Interviewer: What is the target, and where does the binder sit?

Designer: It is bL17, a protein of the bacterial large ribosomal subunit. A 72-residue minibinder pairs with one of its strands and covers the neighboring helices. All structures and binding outcomes here are computed, and none has been measured.

Interviewer: The target sequence is: MRHRQSGRQLNRNSSHRKAMFRNMTISLVEHELIRTTLPKAKELRGYAEPLITLAKNDSVANRRLAFDRVRNKAAVGKLFTELGPRYQARPGGYIRILKCGYRTGDKAPMAYVELVDRPEPESYDDAGEE

The starting binder is: QKLDLSKFKEEPEPKIGPKSIVEVDDEEVEADGENYYLLIFNFINPKGEKVKLYKLFKGDKFLGSLAIIKPQ

The two are predicted to dock like this:
Amino acid sequence: MRHRQSGRQLNRNSSHRKAMFRNMTISLVEHELIRTTLPKAKELRGYAEPLITLAKNDSVANRRLAFDRVRNKAAVGKLFTELGPRYQARPGGYIRILKCGYRTGDKAPMAYVELVDRPEPESYDDAGEE
Amino acid sequence: QKLDLSKFKEEPEPKIGPKSIVEVDDEEVEADGENYYLLIFNFINPKGEKVKLYKLFKGDKFLGSLAIIKPQ
């Protein structure tokens, strides 16, 4: 059955969820490693990986499509200038989810969400010391 | 009353420290019969202080943020 309801009530929950994952995607693009609940991590991967695939082909049309998804100029910029080129040779699987225990308060299963091959933080610029 | 919406401002976000991992969560809130949601970011800033950053939304609209340094 197609959506028979035009009511704000159904669209409110869908709009809220869409906005949440849009903003989580922005955070992942910016930080390349975040922590969240396992269910959110799994769903975030589904939102974020298509954007990275899109970013592999830098064009005005693709930048517009990416902006329509994340609504954030800085995130689109990083997607196309850094992430697309970084994953050019990788057919998919840009995001790794690592289970990391349970949150104390509500016992929610937690996970790290990270971009594979992400550059090390600045404190590792001395990689030759090993 | 726990959440005072008037404290949410469009200000620069606190920086995330180099060894910090950002934890992201969300919460729905209701005020004056309207539904809002928060994105909640927990991290350590470059000074080593714990930060809890709330971003407030109504639908697709960002309404501002509120950062608490060294939350309890």

Binder V24, in the first strand, touches target M24 and makes backbone hydrogen bonds to R35 and T36. Should I expect V24→I to leave binding intact, or change it?

Designer: Change it for the better, by prediction. Isoleucine keeps those contacts and reaches target I34, as binder V22 now does too. A little more hydrocarbon probably improves the fit. This becomes the working design.

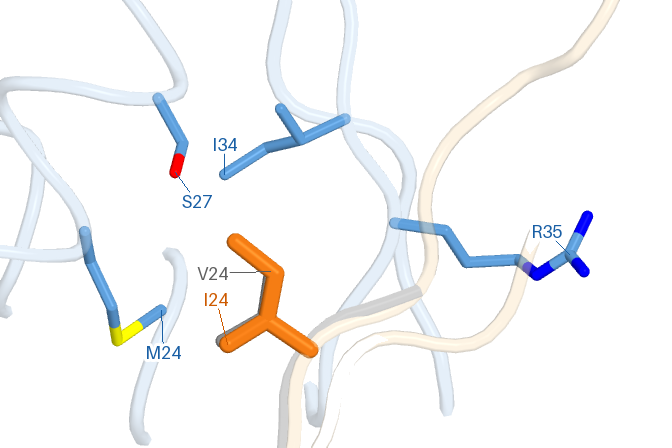
V24→I beside target M24, S27, I34 and R35, with the old side chain gray, the new one orange and target residues blue. Each close-up shows one of several predicted models, with close polar atoms joined by dashes; the description keeps to bonds found in a majority of the models.

Interviewer: In the binder's second strand, Y37 lies against target H16, A19 and M20. Does Y37→L help or hurt?

Designer: It helps predicted binding greatly, and is carried forward. Leucine touches the same three residues, and binder G59 gains a backbone hydrogen bond to target H16. A compact nonpolar side chain may let the binder settle closer.

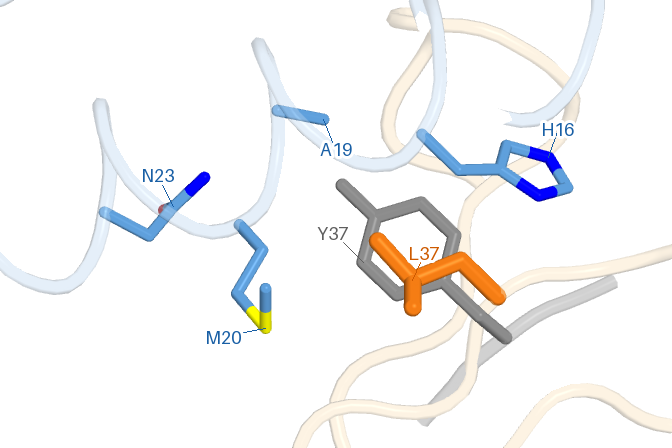
Y37→L beside target H16, A19, M20 and N23.

Interviewer: Binder I24 touches target M24 and I34, D25 forms salt bridges with target K40 and R103, G59 bonds to target H16, and K19 has no steady contact. Should I prioritize K19→N/I24→T/D25→E/G59→A?

Designer: No, predicted binding falls sharply. Threonine hydrogen-bonds to target T36 but loses the nonpolar packing, and glutamate only grazes target R103. Either loss could matter, and their effects cannot be separated.

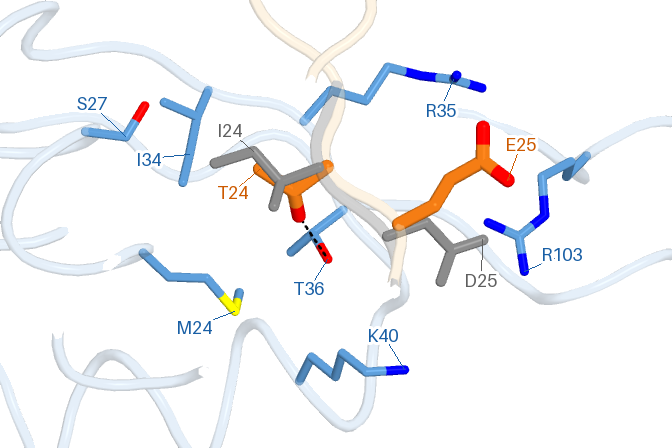
I24→T/D25→E near target M24, I34, T36, K40 and R103.

Interviewer: Consider L39→Q, where the second-strand leucine rests on target M20 and N23. Does it raise, lower or preserve binding?

Designer: It lowers modelled binding greatly. Glutamine still touches M20 and hydrogen-bonds to both residues, but binder F57 loses target N23. The polar bonds apparently cannot replace leucine's fit.

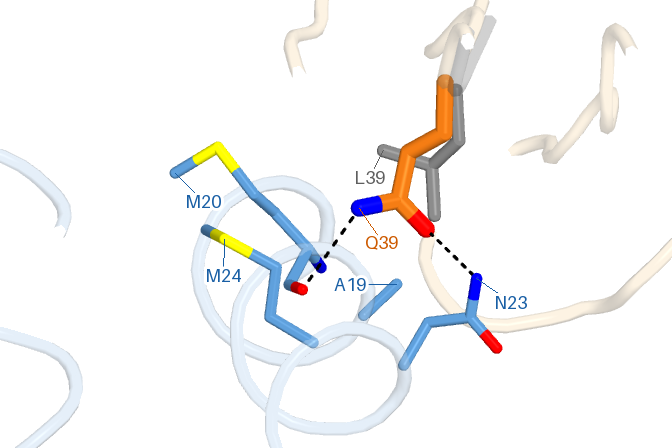
L39→Q beside target A19, M20, N23 and M24.

Interviewer: In the binder's loops, I16 touches target H31, while L5 and K19 lack steady contacts. I24 meets target M24 and I34. How's binding affected by L5→P/I16→P/K19→D/I24→Y?

Designer: Positively, in the prediction, and all four join the working design. P16 keeps target H31, while Y24 keeps target M24 and trades I34 for T36 and K40. P5 and D19 find no steady partner. The tyrosine may contribute, but this mutant doesn't isolate it.

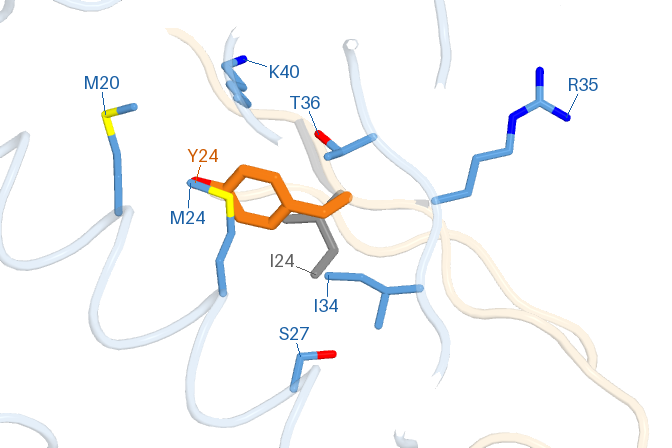
I24→Y among target M24, I34, T36 and K40.

Interviewer: Binder loop residue I21 sits against target L33, I34 and Y112. Should I expect I21→V to leave binding intact, or change it?

Designer: Leave it about intact, as computed. Valine reaches all three, so the extra methyl group seems dispensable. The working design keeps I21.

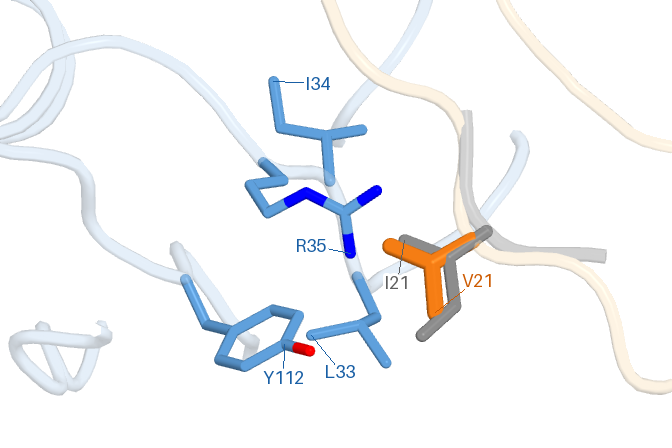
I21→V beside target L33, I34 and Y112.

Interviewer: First-strand E23 lies against target R35 and M110, forming a salt bridge with the arginine. Does E23→K help or hurt?

Designer: It hurts predicted binding. Lysine puts a positive charge near R35, probably repelling it, and loses M110. Binder D25 also loses its bridge to target K40.

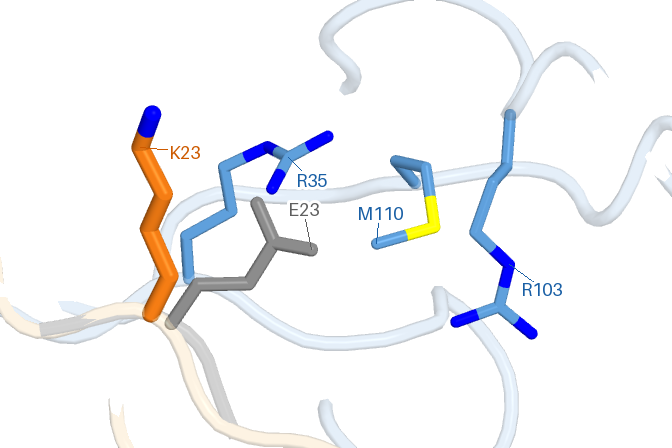
E23→K near target R35, R103 and M110.

Interviewer: Binder L37 now touches target H16 and M20. Should I prioritize L37→S?

Designer: No, expected binding drops steeply. Serine hydrogen-bonds to H16 but misses M20, and binder E28 and G59 lose their bonds to that histidine. Serine is probably too small and polar here.

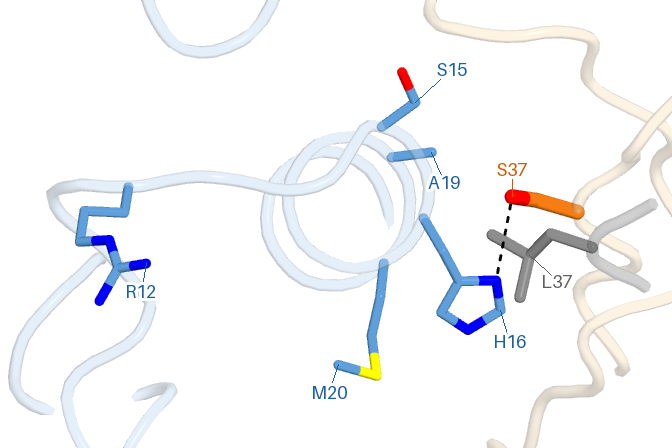
L37→S beside target H16, A19 and M20.

Interviewer: Consider L37→Y, returning tyrosine to that spot on target H16 and M20. Does it raise, lower or preserve binding?

Designer: It lowers predicted binding greatly. Tyrosine keeps both and adds target A19, while binder D26 loses target M20. The contacts hardly explain so large a drop, though the ring may fit awkwardly.

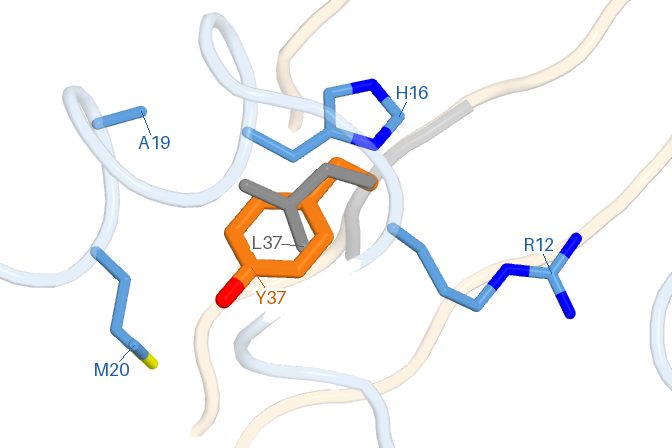
L37→Y beside target R12, H16, A19 and M20.

Interviewer: On the binder's strands, D26 meets target M20 and K40, E28 target H16, L39 target M20 and N23, and F57 target A19 and N23. How's binding affected by D26→S/E28→H/L39→R/F57→M?

Designer: Very negatively, by prediction. No reliable binding arrangement emerges, so the new contacts are unknown. Removing two acids and adding arginine may suit this basic target poorly, but no single replacement can be blamed.

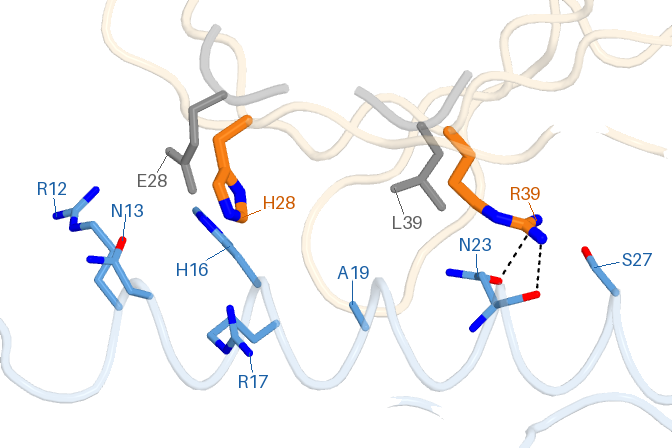
L39→R/E28→H near target H16, A19, N23 and S27.

Interviewer: Should I expect L39→F, at the leucine against target M20 and N23, to leave binding intact, or change it?

Designer: Change it, much for the worse, in the model. Phenylalanine adds target A19, but binder F57 loses that contact and binder L37 loses target M20. The ring probably crowds its neighbors.

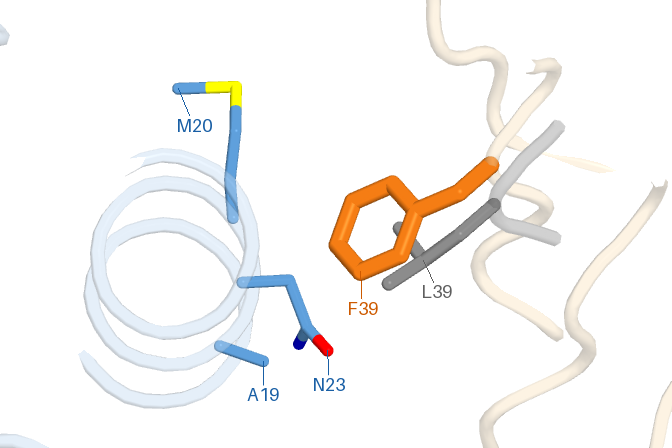
L39→F beside target A19, M20 and N23.

Interviewer: Back at binder E23, which bridges to target R35 and touches M110, does E23→W help or hurt?

Designer: It hurts computed binding badly. Tryptophan touches both but cannot form the salt bridge. Together with the lysine mutant, this suggests the negative charge matters.

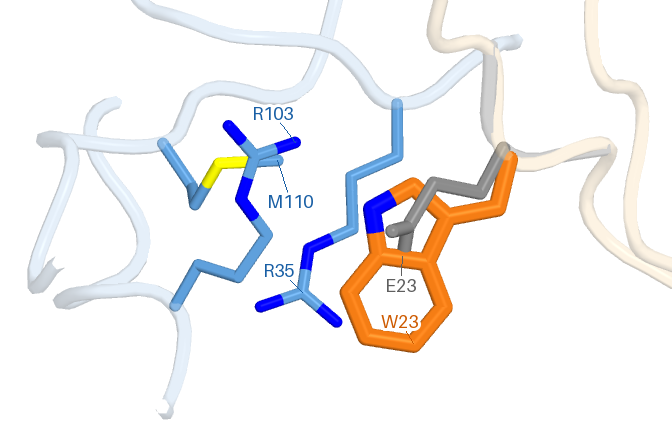
E23→W near target R35, R103 and M110.

Interviewer: Binder Y24 lies against target M24, T36 and K40. Should I prioritize Y24→W?

Designer: No, predicted binding falls a long way. Tryptophan keeps the backbone bonds but swaps packing against target T36 for M20. Its double ring may exceed the room available.

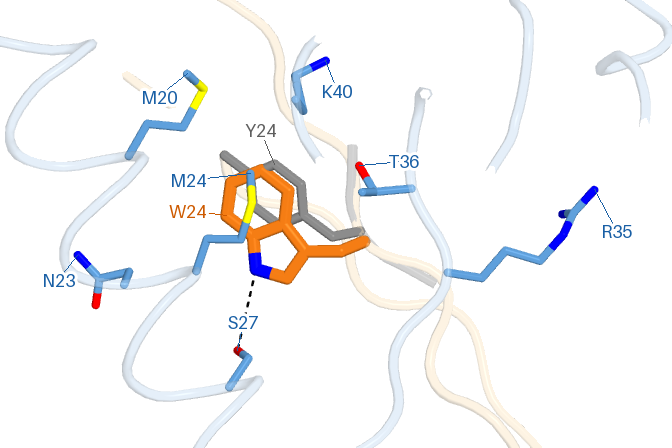
Y24→W among target M20, M24, T36 and K40.

Interviewer: Consider Y24→I/L39→I/F57→N/K70→E. Besides that tyrosine, it replaces L39 and F57, which share target N23, and fourth-strand K70, which has no steady contact. Does it raise, lower or preserve binding?

Designer: It roughly preserves modelled binding. I24 touches target M24 and I34, I39 keeps leucine's partners, and N57 only brushes the target. Binder F41 reaches target N23 and binder D60 bridges to target R22, perhaps compensating. The working design stays unchanged.

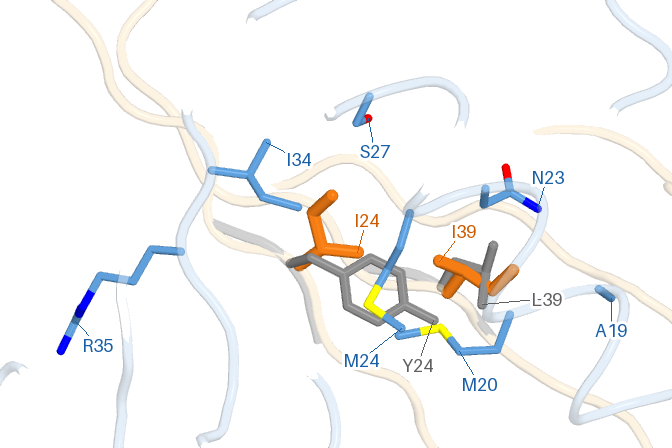
Y24→I/L39→I near target M20, N23, M24 and I34.

Interviewer: Binder Y24 and D25 both meet target K40, L39 touches target M20 and N23, and G59 bonds to target H16. How's binding affected by Y24→F/D25→W/L39→Q/G59→A?

Designer: Very negatively, as predicted, with no dependable structure for the complex. L39→Q is damaging alone, and tryptophan cannot make D25's salt bridges, so both plausibly contribute.

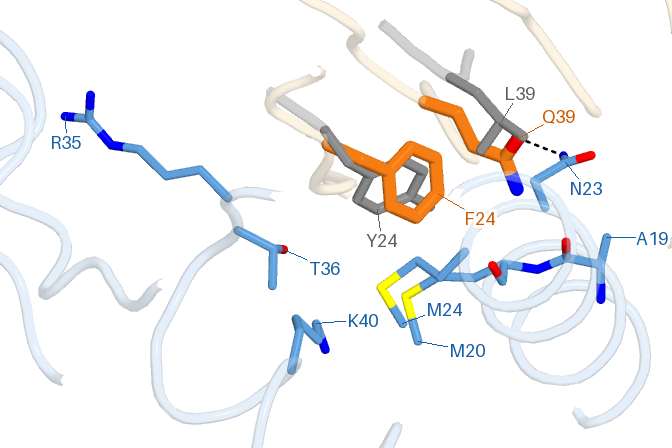
Y24→F/L39→Q near target M20, N23, M24 and K40.

Interviewer: Should I expect L39→I alone, at that contact with target M20 and N23, to leave binding intact, or change it?

Designer: Leave it about intact, by prediction. Isoleucine keeps N23 and loses M20, while binder F41 gains target S27. Similar size and chemistry probably suffice. L39 stays.

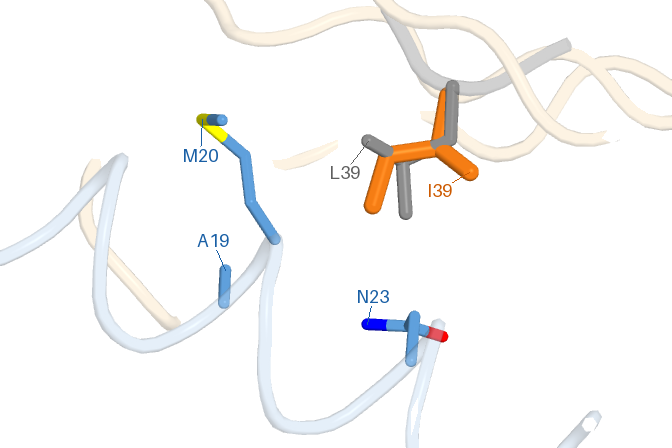
L39→I beside target A19, M20 and N23.

Interviewer: Binder N35 grazes target H16, L39 meets target M20 and N23, and loop residues G59 and D60 contact target H16 and S15, respectively. Should I prioritize N35→K/L39→T/G59→Q/D60→G?

Designer: No, expected binding falls sharply. T39 hydrogen-bonds to target N23 but loses leucine's packing, Q59 keeps the backbone bond, and K35 and G60 only skim the surface. The lost packing is a plausible cause, though it isn't isolated.

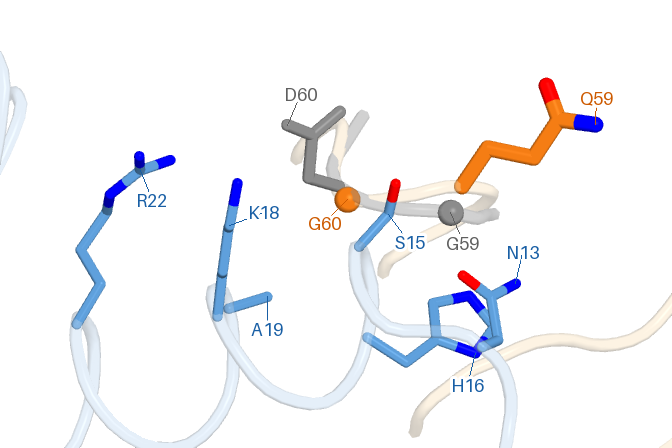
D60→G/G59→Q near target S15, H16, A19 and R22.

Interviewer: Which design comes out best overall?

Designer: The one carrying L5→P/I16→P/K19→D/V24→Y/Y37→L, with a confidently modelled interface and far better predicted binding than the start.

Its sequence is: QKLDPSKFKEEPEPKPGPDSIVEYDDEEVEADGENYLLLIFNFINPKGEKVKLYKLFKGDKFLGSLAIIKPQ

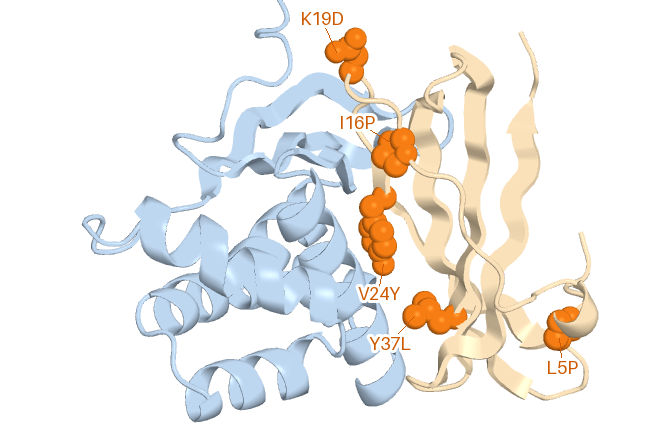
The final complex, with the target pale blue, the binder pale orange and side chains that differ from the start as orange spheres.

Interviewer: What does this target want from a binder?

Designer: The predictions favor backbone pairing of binder positions 22 and 24 with target R35, flanked by isoleucine or valine at 21. They favor acids at 23, 25 and 26, facing target R35, R103 and K40, though only 23 is varied alone. Position 24 suits tyrosine or isoleucine. Against the target helix bearing H16, M20 and N23, they favor medium aliphatic side chains: leucine at 37, and leucine or isoleucine at 39. They disfavor aromatic or polar residues at those two positions, tryptophan at 24, and losing the negative charge at 23.